Designing a minibinder against adenosylcobinamide kinase

The target was adenosylcobinamide kinase from Eubacteriales, an enzyme of vitamin B12 metabolism.

Target sequence: MSKVIMVTGGSRSGKSVIAEQKAKEYGKRSVLYLATAIPIDDDMKERIRMHQERRDPEWGTYEGYRDLGEVVKNTEKNTILLDCVTVMITNILFEEEERDFDKISASEVEKLESEVIKELTNLVKAIRDEDKTLIIVSNEVGMSIVPSYRLGRIFSDISGKANQVLASLSDEVYVAISGLPLRLK

Its binding site combined helical surfaces with nearby loops and strands, and offered both hydrophobic and charged side chains. The binder was a three-helix protein of 65 residues.

Starting binder sequence: MSSRRFIEQLYEFLDLQFRILNDDKDFILSVYYRIKRILERRVDEEDRDEVEEYFERMGERIESN

Folding the sequences together gives this model.
């Protein structure tokens, strides 16, 4: 039976540790880590490689944030850990490097939001279709100081919508507070 | 082709990401390098020194975190 678990939290909440523990519980060694923090040059590759060594060496890693449903269908791993939705959103917002968020139209913002939501809903659908387990890590951006500038508001609004959709699609939802999971669903 | 406002919006965004992601250097570094690359490719010569200095300061901030 498929399972979707969402772990949210603020900065320094312990959400990633909680999510990794859940992934180990359900998948043991059969975990595919979806690394949304993908390297874009050699200097970044080296720094990210130095920091990624804490995970179980038998876990797989996929670097990407697009077409994740197809990644799920193509892996033999039974448990998927997505860490994190916040960086995924950032990557999608900046695919067009010359985009000026002060001039962006409401319809362009809606399109970016729809692209984020579609990736996440396709991912969950693939998990259900393949009878796998998904652990999702996301930030509670609204629990932090919300910036007054346009790009920050756009990012925060898309993140909030993504979290609402994911929570609706999840079987279990936790918020991490001070290293402790509080079950919301 | 960078306007002054384009540079400022990316600085503001990186500061937000630092606040949100400050407990995970891999994620902060991912956003840091993406924004750094965009600005290095797009800033005019007159802004280049300032942009380089900004990212030097932000890099030190990440390492001290």

All structures and outcomes here were computed, by predicting each complex and evaluating its interface, and none was measured. Each step made substitutions in the running best and was compared with it. Substituted residues always belong to the binder, and the residues they contact belong to the target.

Step 1 combined R19E in helix 1 with N22V in the following loop. R19 only grazed the target's S11 and I145, while N22 hydrogen-bonded to S11. The variant scored about level with the starting design, which remained the running best. E19 bonded to S11 through its backbone and V22 packed on R12, so new contacts may have offset the lost bond.

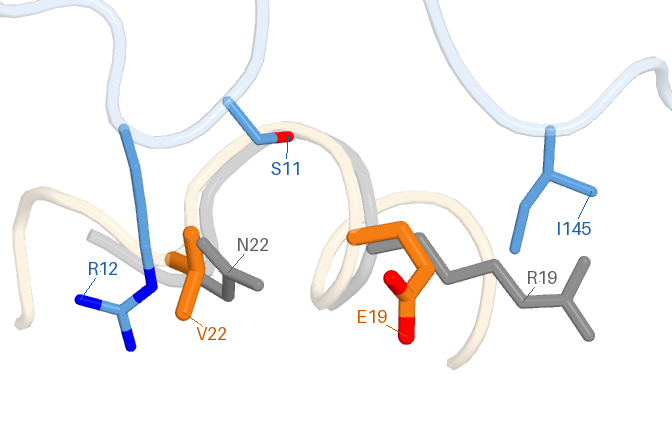
N22V and R19E near the target's S11, R12 and I145, with old side chains in gray, new ones in orange and target residues in blue. Each close-up shows one of several predicted models, with close polar atoms joined by dashes; some don't hold up in repeat predictions, and the text doesn't count them.

Step 2 made I20H in helix 1 and R37W in helix 2. I20 had packed against the target's N139, V141 and F155, and R37 against I40. The score hardly moved, and neither change was kept. H20 traded its predecessor's packing for I145 and a backbone bond to S11, while W37 lay on I40 and E97. Gains and losses apparently balanced.

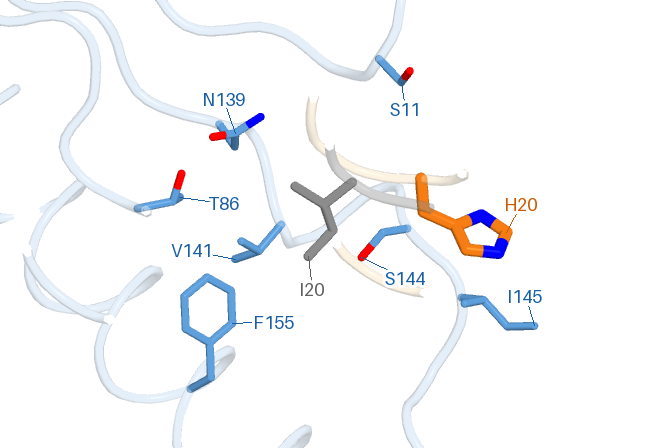
I20H among the target's S11, N139, V141, I145 and F155.

Step 3 introduced V31I, R34H and R42K in helix 2, and E63D in helix 3. V31 rested on the target's T90, and R34 packed on I40, N91 and F94, hydrogen-bonding to N91 and the F94 backbone. R42 and E63 formed salt bridges with E98 and R47. This design scored below the running best. Both bridges and the T90 contact survived, but H34 reached only F94. Losing arginine's reach was a plausible cause, though the binder's Q17 and I20 also lost packing.

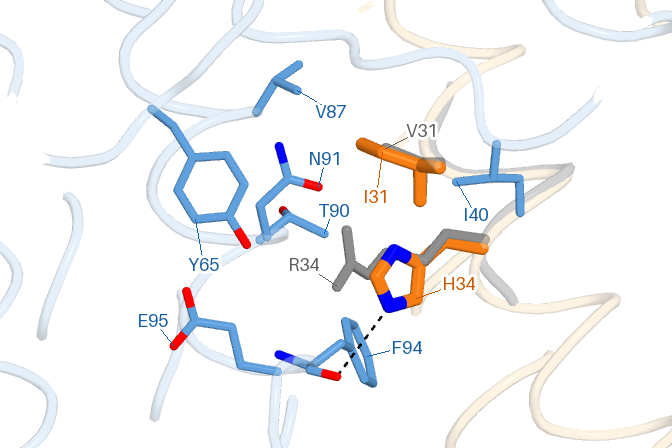
R34H and V31I beside the target's I40, T90, N91 and F94.

Step 4 brought together R5K, F6Y and F13L in helix 1 with L29F in helix 2. R5 paired with the target's D102, F6 scarcely met E97 and R99, F13 lay against T90, F94, L151 and F155, and L29 packed on R47. The result fell below the running best. K5 and F29 kept their partners and Y6 stayed marginal, but L13 touched only F94 and L151. Leucine probably filled this broad hydrophobic patch less well than a ring.

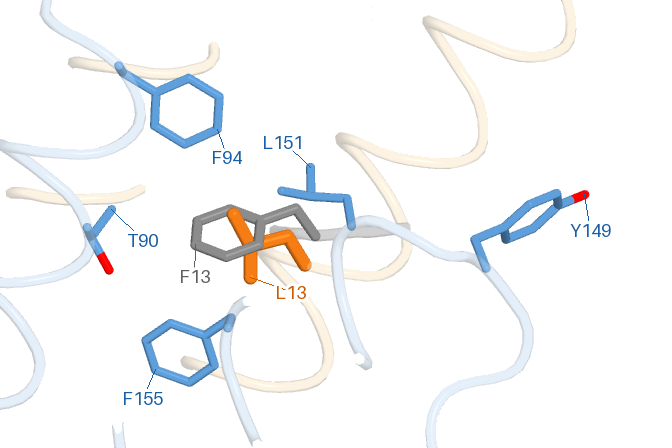
F13L against the target's T90, F94, L151 and F155.

Step 5 changed helix 1 with F6Q, Q9N, F13Y and I20L. F6 had little contact, Q9 packed on the target's F101, F13 occupied the F94 patch, and I20 lay on N139, V141 and F155. The variant scored above the running best, and all four substitutions were carried forward. Q6 and N9 hydrogen-bonded to D100 and D102. Y13 retained the ring's packing and added a bond to T90, while L20 kept V141 and F155 and bonded to N139 through its backbone. Adding polar bonds while preserving packing likely helped, although no single change could be credited.

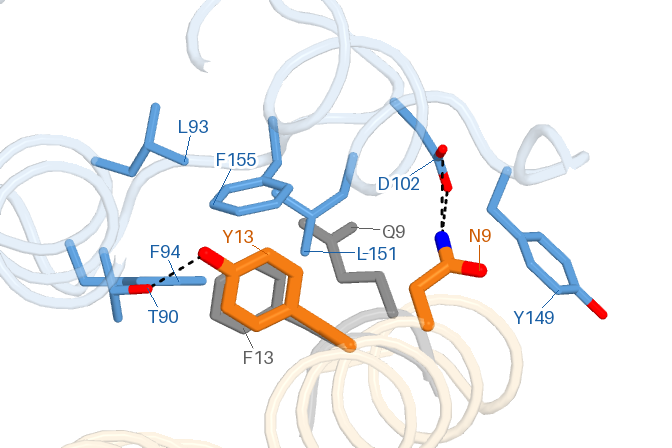
F13Y and Q9N with the target's T90, F94, D102, L151 and F155.

Step 6 made F27N and L29Y in helix 2. F27 packed on the target's A37, D83, C84 and V87, whereas L29 now only brushed M44, R47 and H51. Together they scored above the running best and were adopted. N27 hydrogen-bonded to D83 while still touching V87, and Y29 packed on R47. An amide may suit the neighborhood of an aspartate better than a phenyl ring, which cannot donate a conventional hydrogen bond.

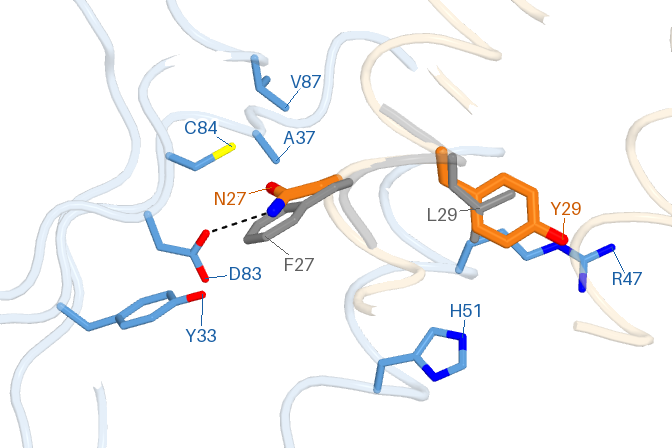
F27N and L29Y near the target's A37, R47, H51, D83 and V87.

Step 7 combined Q17H and L20K in helix 1 with N27S and S30T in helix 2. Q17 touched the target's F155, L20 lay on N139, V141 and F155, N27 bonded to D83, and S30 packed on A37. The score dropped below the running best. H17 kept F155 and T30 shifted to M44 and V87, but K20 touched only I145 and S27 lost the D83 bond. A charge may have been unwelcome beside the hydrophobic patch, and serine was probably too short.

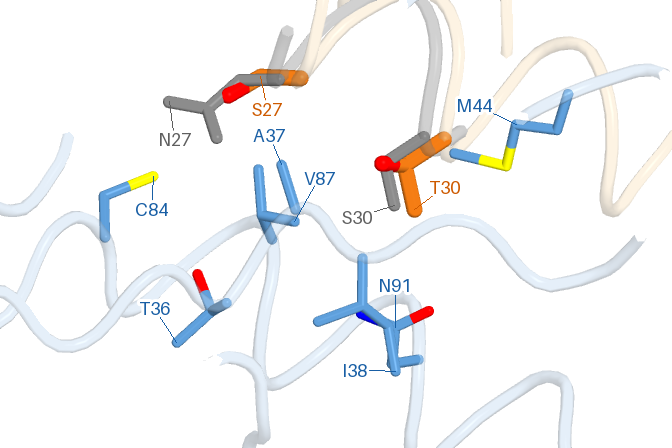
S30T and N27S near the target's A37, M44, C84 and V87.

Step 8 made E12R and L20Y in helix 1. E12 met the target's Y149 through packing and a backbone bond, and L20 sat against N139, V141 and F155. This pair scored roughly even with the running best and was not kept. R12 in the binder reproduced the Y149 contacts, and Y20 retained leucine's partners while adding a backbone bond to K15. There seemed to be room for a ring, but little to gain from it.

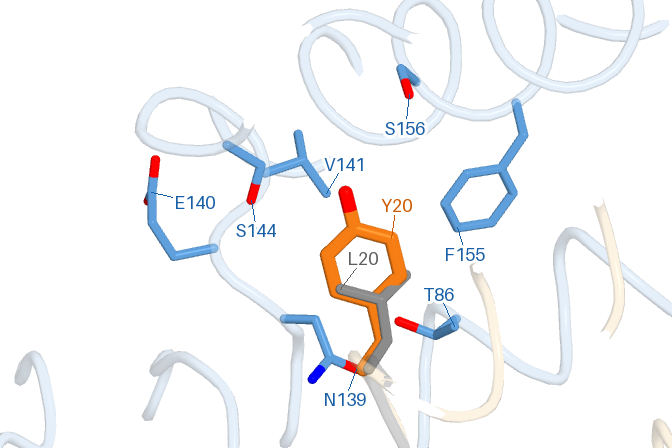
L20Y beside the target's N139, V141 and F155.

Step 9 paired E12A with R37Y. E12 contacted the target's Y149, while R37 packed on I40 and by now formed a salt bridge with E97. The design came in below the running best. A12 preserved the Y149 contacts, but Y37 kept only I40, and the binder's I38 also lost E97. Removing a positive charge from this acidic loop was the likeliest cost; tryptophan had been tolerated here before the bridge formed.

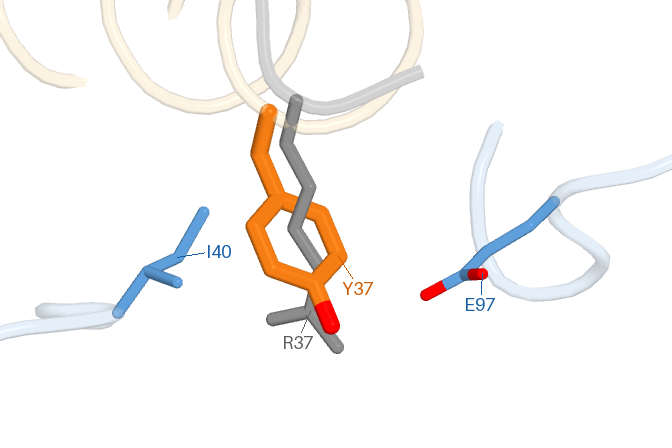
R37Y next to the target's I40 and E97.

Step 10 made F18Y in helix 1 and G59E in helix 3. Neither original residue had a lasting contact with the target. The variant scored above the running best and replaced it. Y18 remained without a partner, whereas E59 joined the binder's E63 in pairing with the target's R47. That salt bridge offered the most direct explanation, though glutamate also favors a helix more than glycine does, and a contribution from Y18 could not be excluded.

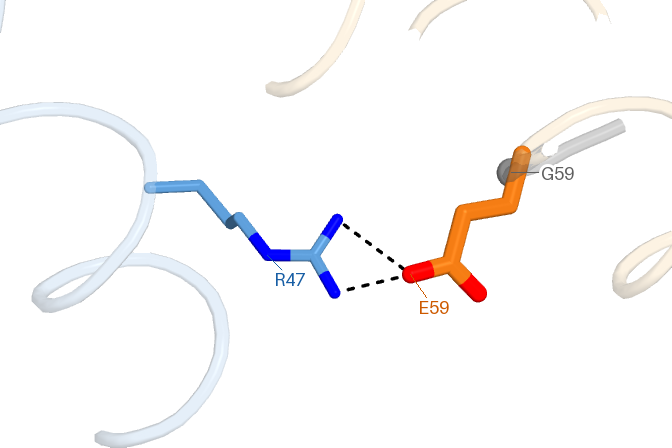
G59E beside the target's R47.

Step 11 introduced D23H in the loop between helices 1 and 2, and V31Y in helix 2. D23 packed on the target's S11 and R12, bonded to the R12 backbone and formed a salt bridge with K15. V31 rested on T90. The score fell far below the running best. H23 retained only packing on R12, and the binder's N22 lost its bonds to S11 and R12. This glycine-rich target loop resembles a phosphate-binding site, which would suit a carboxylate. The bulky Y31, now on V87 and T90, may also have shifted the binder.

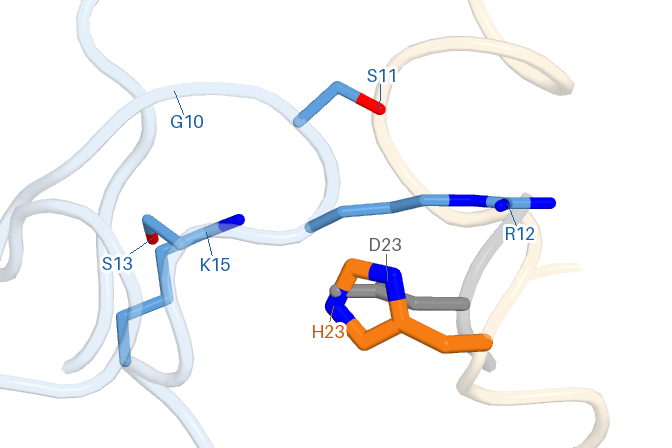
D23H at the target loop containing S11, R12 and K15.

Step 12 made R5M, Q6Y, D23L and R37K. R5 and Q6 engaged the target's D102 and D100, D23 held the loop from S11 to K15, and R37 met I40 and E97. These changes scored below the running best. K37 preserved the E97 bridge, but M5 and Y6 had no lasting partners and L23 merely packed on R12. Losing polar anchors at two separate sites probably accounted for the decline.

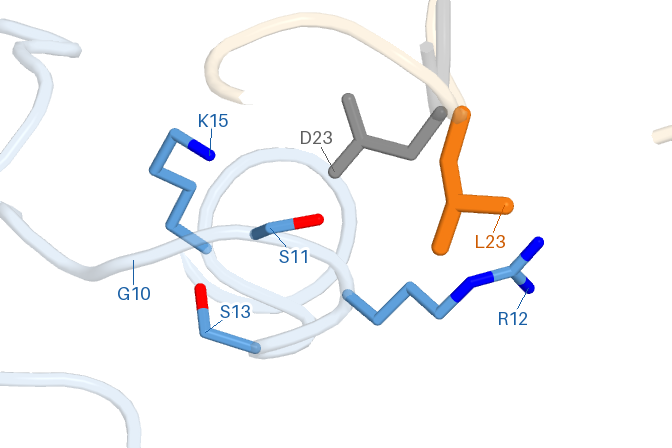
D23L near the target's S11, R12 and K15.

Step 13 altered the binder's ends with M1R and N65Q. M1 had no regular partner, and N65 packed on and hydrogen-bonded to the target's R12. The score was essentially unchanged, so the running best stood. R1 found no partner either, and Q65 kept the hydrogen bond, suggesting that either amide could serve.

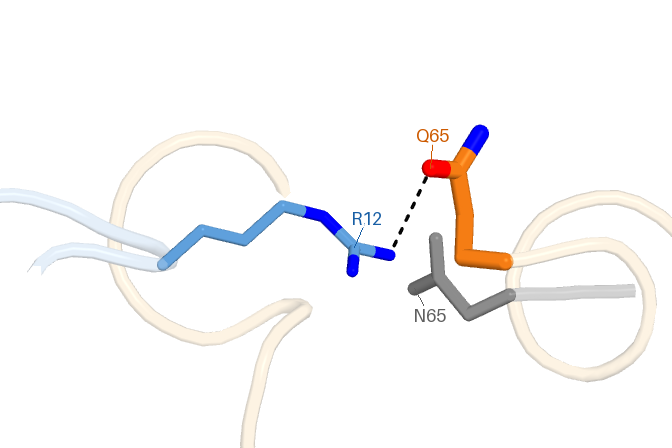
N65Q beside the target's R12.

Step 14 combined E12N with Y29Q, S30V and I35A in helix 2. E12 contacted the target's Y149, Y29 packed on and bonded to R47, S30 touched A37, and I35 lay on F94. The variant scored below the running best. N12 kept Y149 and V30 added M50, but Q29 moved to I48, A35 scarcely reached F94, and the binder's E63 lost its R47 bridge. A looser hold on R47 and F94 was the likely reason.

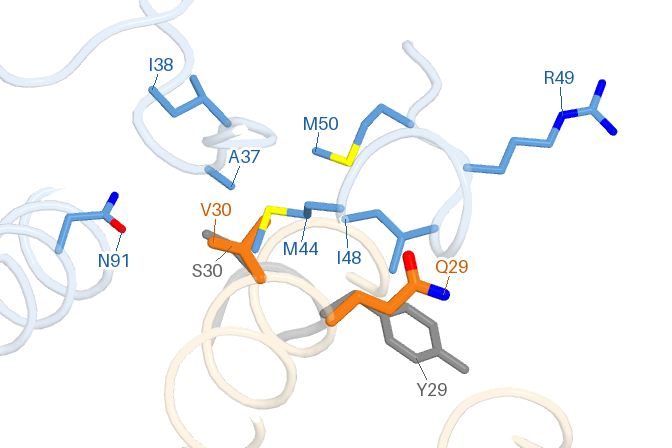
S30V and Y29Q near the target's A37, M44, I48 and M50.

Step 15 made R19E and, in the adjoining loop, D24E. R19 just grazed the target's S11, and D24 sat near the like-charged D83. The pair scored on a par with the running best and was set aside. E19 remained peripheral, while the longer E24 bonded to S16 and bridged to R54. It stayed close to D83, however, and the binder's D26 lost H51, perhaps cancelling the gain.

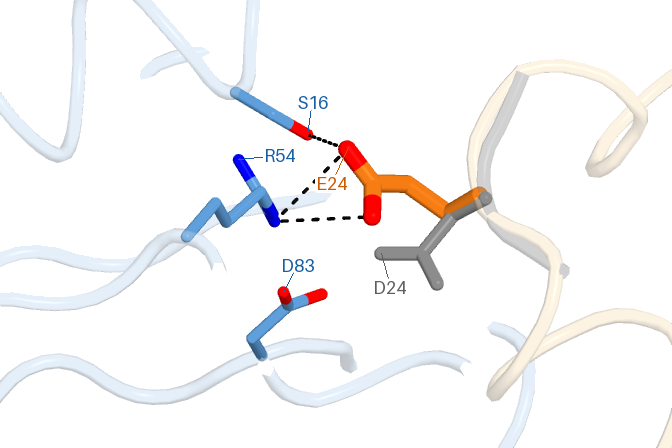
D24E among the target's S16, R54 and D83.

Step 16 paired L16I in helix 1 with N22V. L16 packed on the target's F155, and N22 hydrogen-bonded to S11 and R12. The outcome was a score below the running best. I16 moved to I145 and P147, the binder's E12 and Y13 lost their backbone bonds to Y149, and V22 offered packing alone. Valine had been tolerated in step 1, so the cause may have been the displacement along helix 1, or the R12 bond that N22 had since acquired.

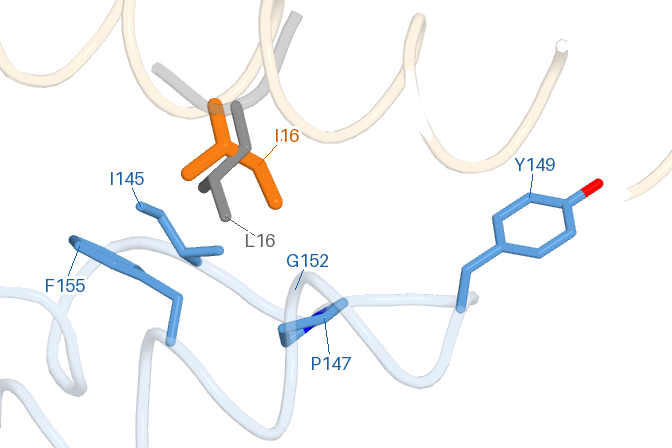
L16I near the target's I145, P147, Y149 and F155.

Step 17 made L16F, D23L, S30V and R34T. L16 lay on the target's F155, D23 engaged S11, R12 and K15, and S30 touched A37. R34 packed on I40 and N91 and bonded to Y65, N91 and the F94 backbone. This design scored far below the running best. F16 and V30 widened their packing, but L23 touched only R12 and T34 only F94. The added hydrophobic contact apparently could not make up for the lost polar networks.

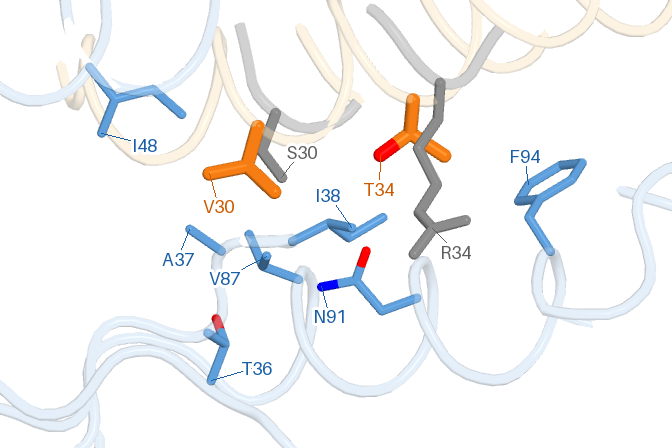
S30V and R34T near the target's A37, I48, V87, N91 and F94.

The best design overall came from step 10 and carried F6Q, Q9N, F13Y, F18Y, I20L, F27N, L29Y and G59E. It scored far above the starting design, and its interface was predicted with confidence.

Final binder sequence: MSSRRQIENLYEYLDLQYRLLNDDKDNIYSVYYRIKRILERRVDEEDRDEVEEYFERMEERIESN

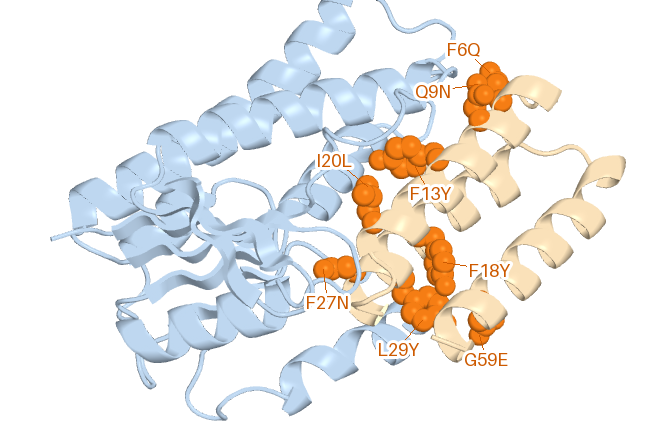
The whole final complex, with the target in pale blue, the binder in pale orange and side chains that differ from the start as orange spheres.

The predictions favored a hydrophobic center surrounded by well-matched polar groups. At the center, an aromatic residue at binder position 13, leucines at 16 and 20, and isoleucine at 35 covered the target's F94, L151 and F155. Around it, the favored design placed aspartate at 23 against the target's K15 loop, asparagine at 27 beside D83, and arginine at 34 reaching N91. Binder Y29, E59 and E63 surrounded the target's R47, while basic or amide side chains at 5, 6, 9 and 37 faced its acidic stretch from E97 to D102. Binder positions 1 and 19 appeared tolerant.

The predictions argued against removing the carboxylate at 23, shortening the side chain at 34, putting leucine at 13 or lysine at 20, and enlarging the small residues at 30 and 31. Each was tested only alongside other substitutions, so these remained inferences about predicted binding.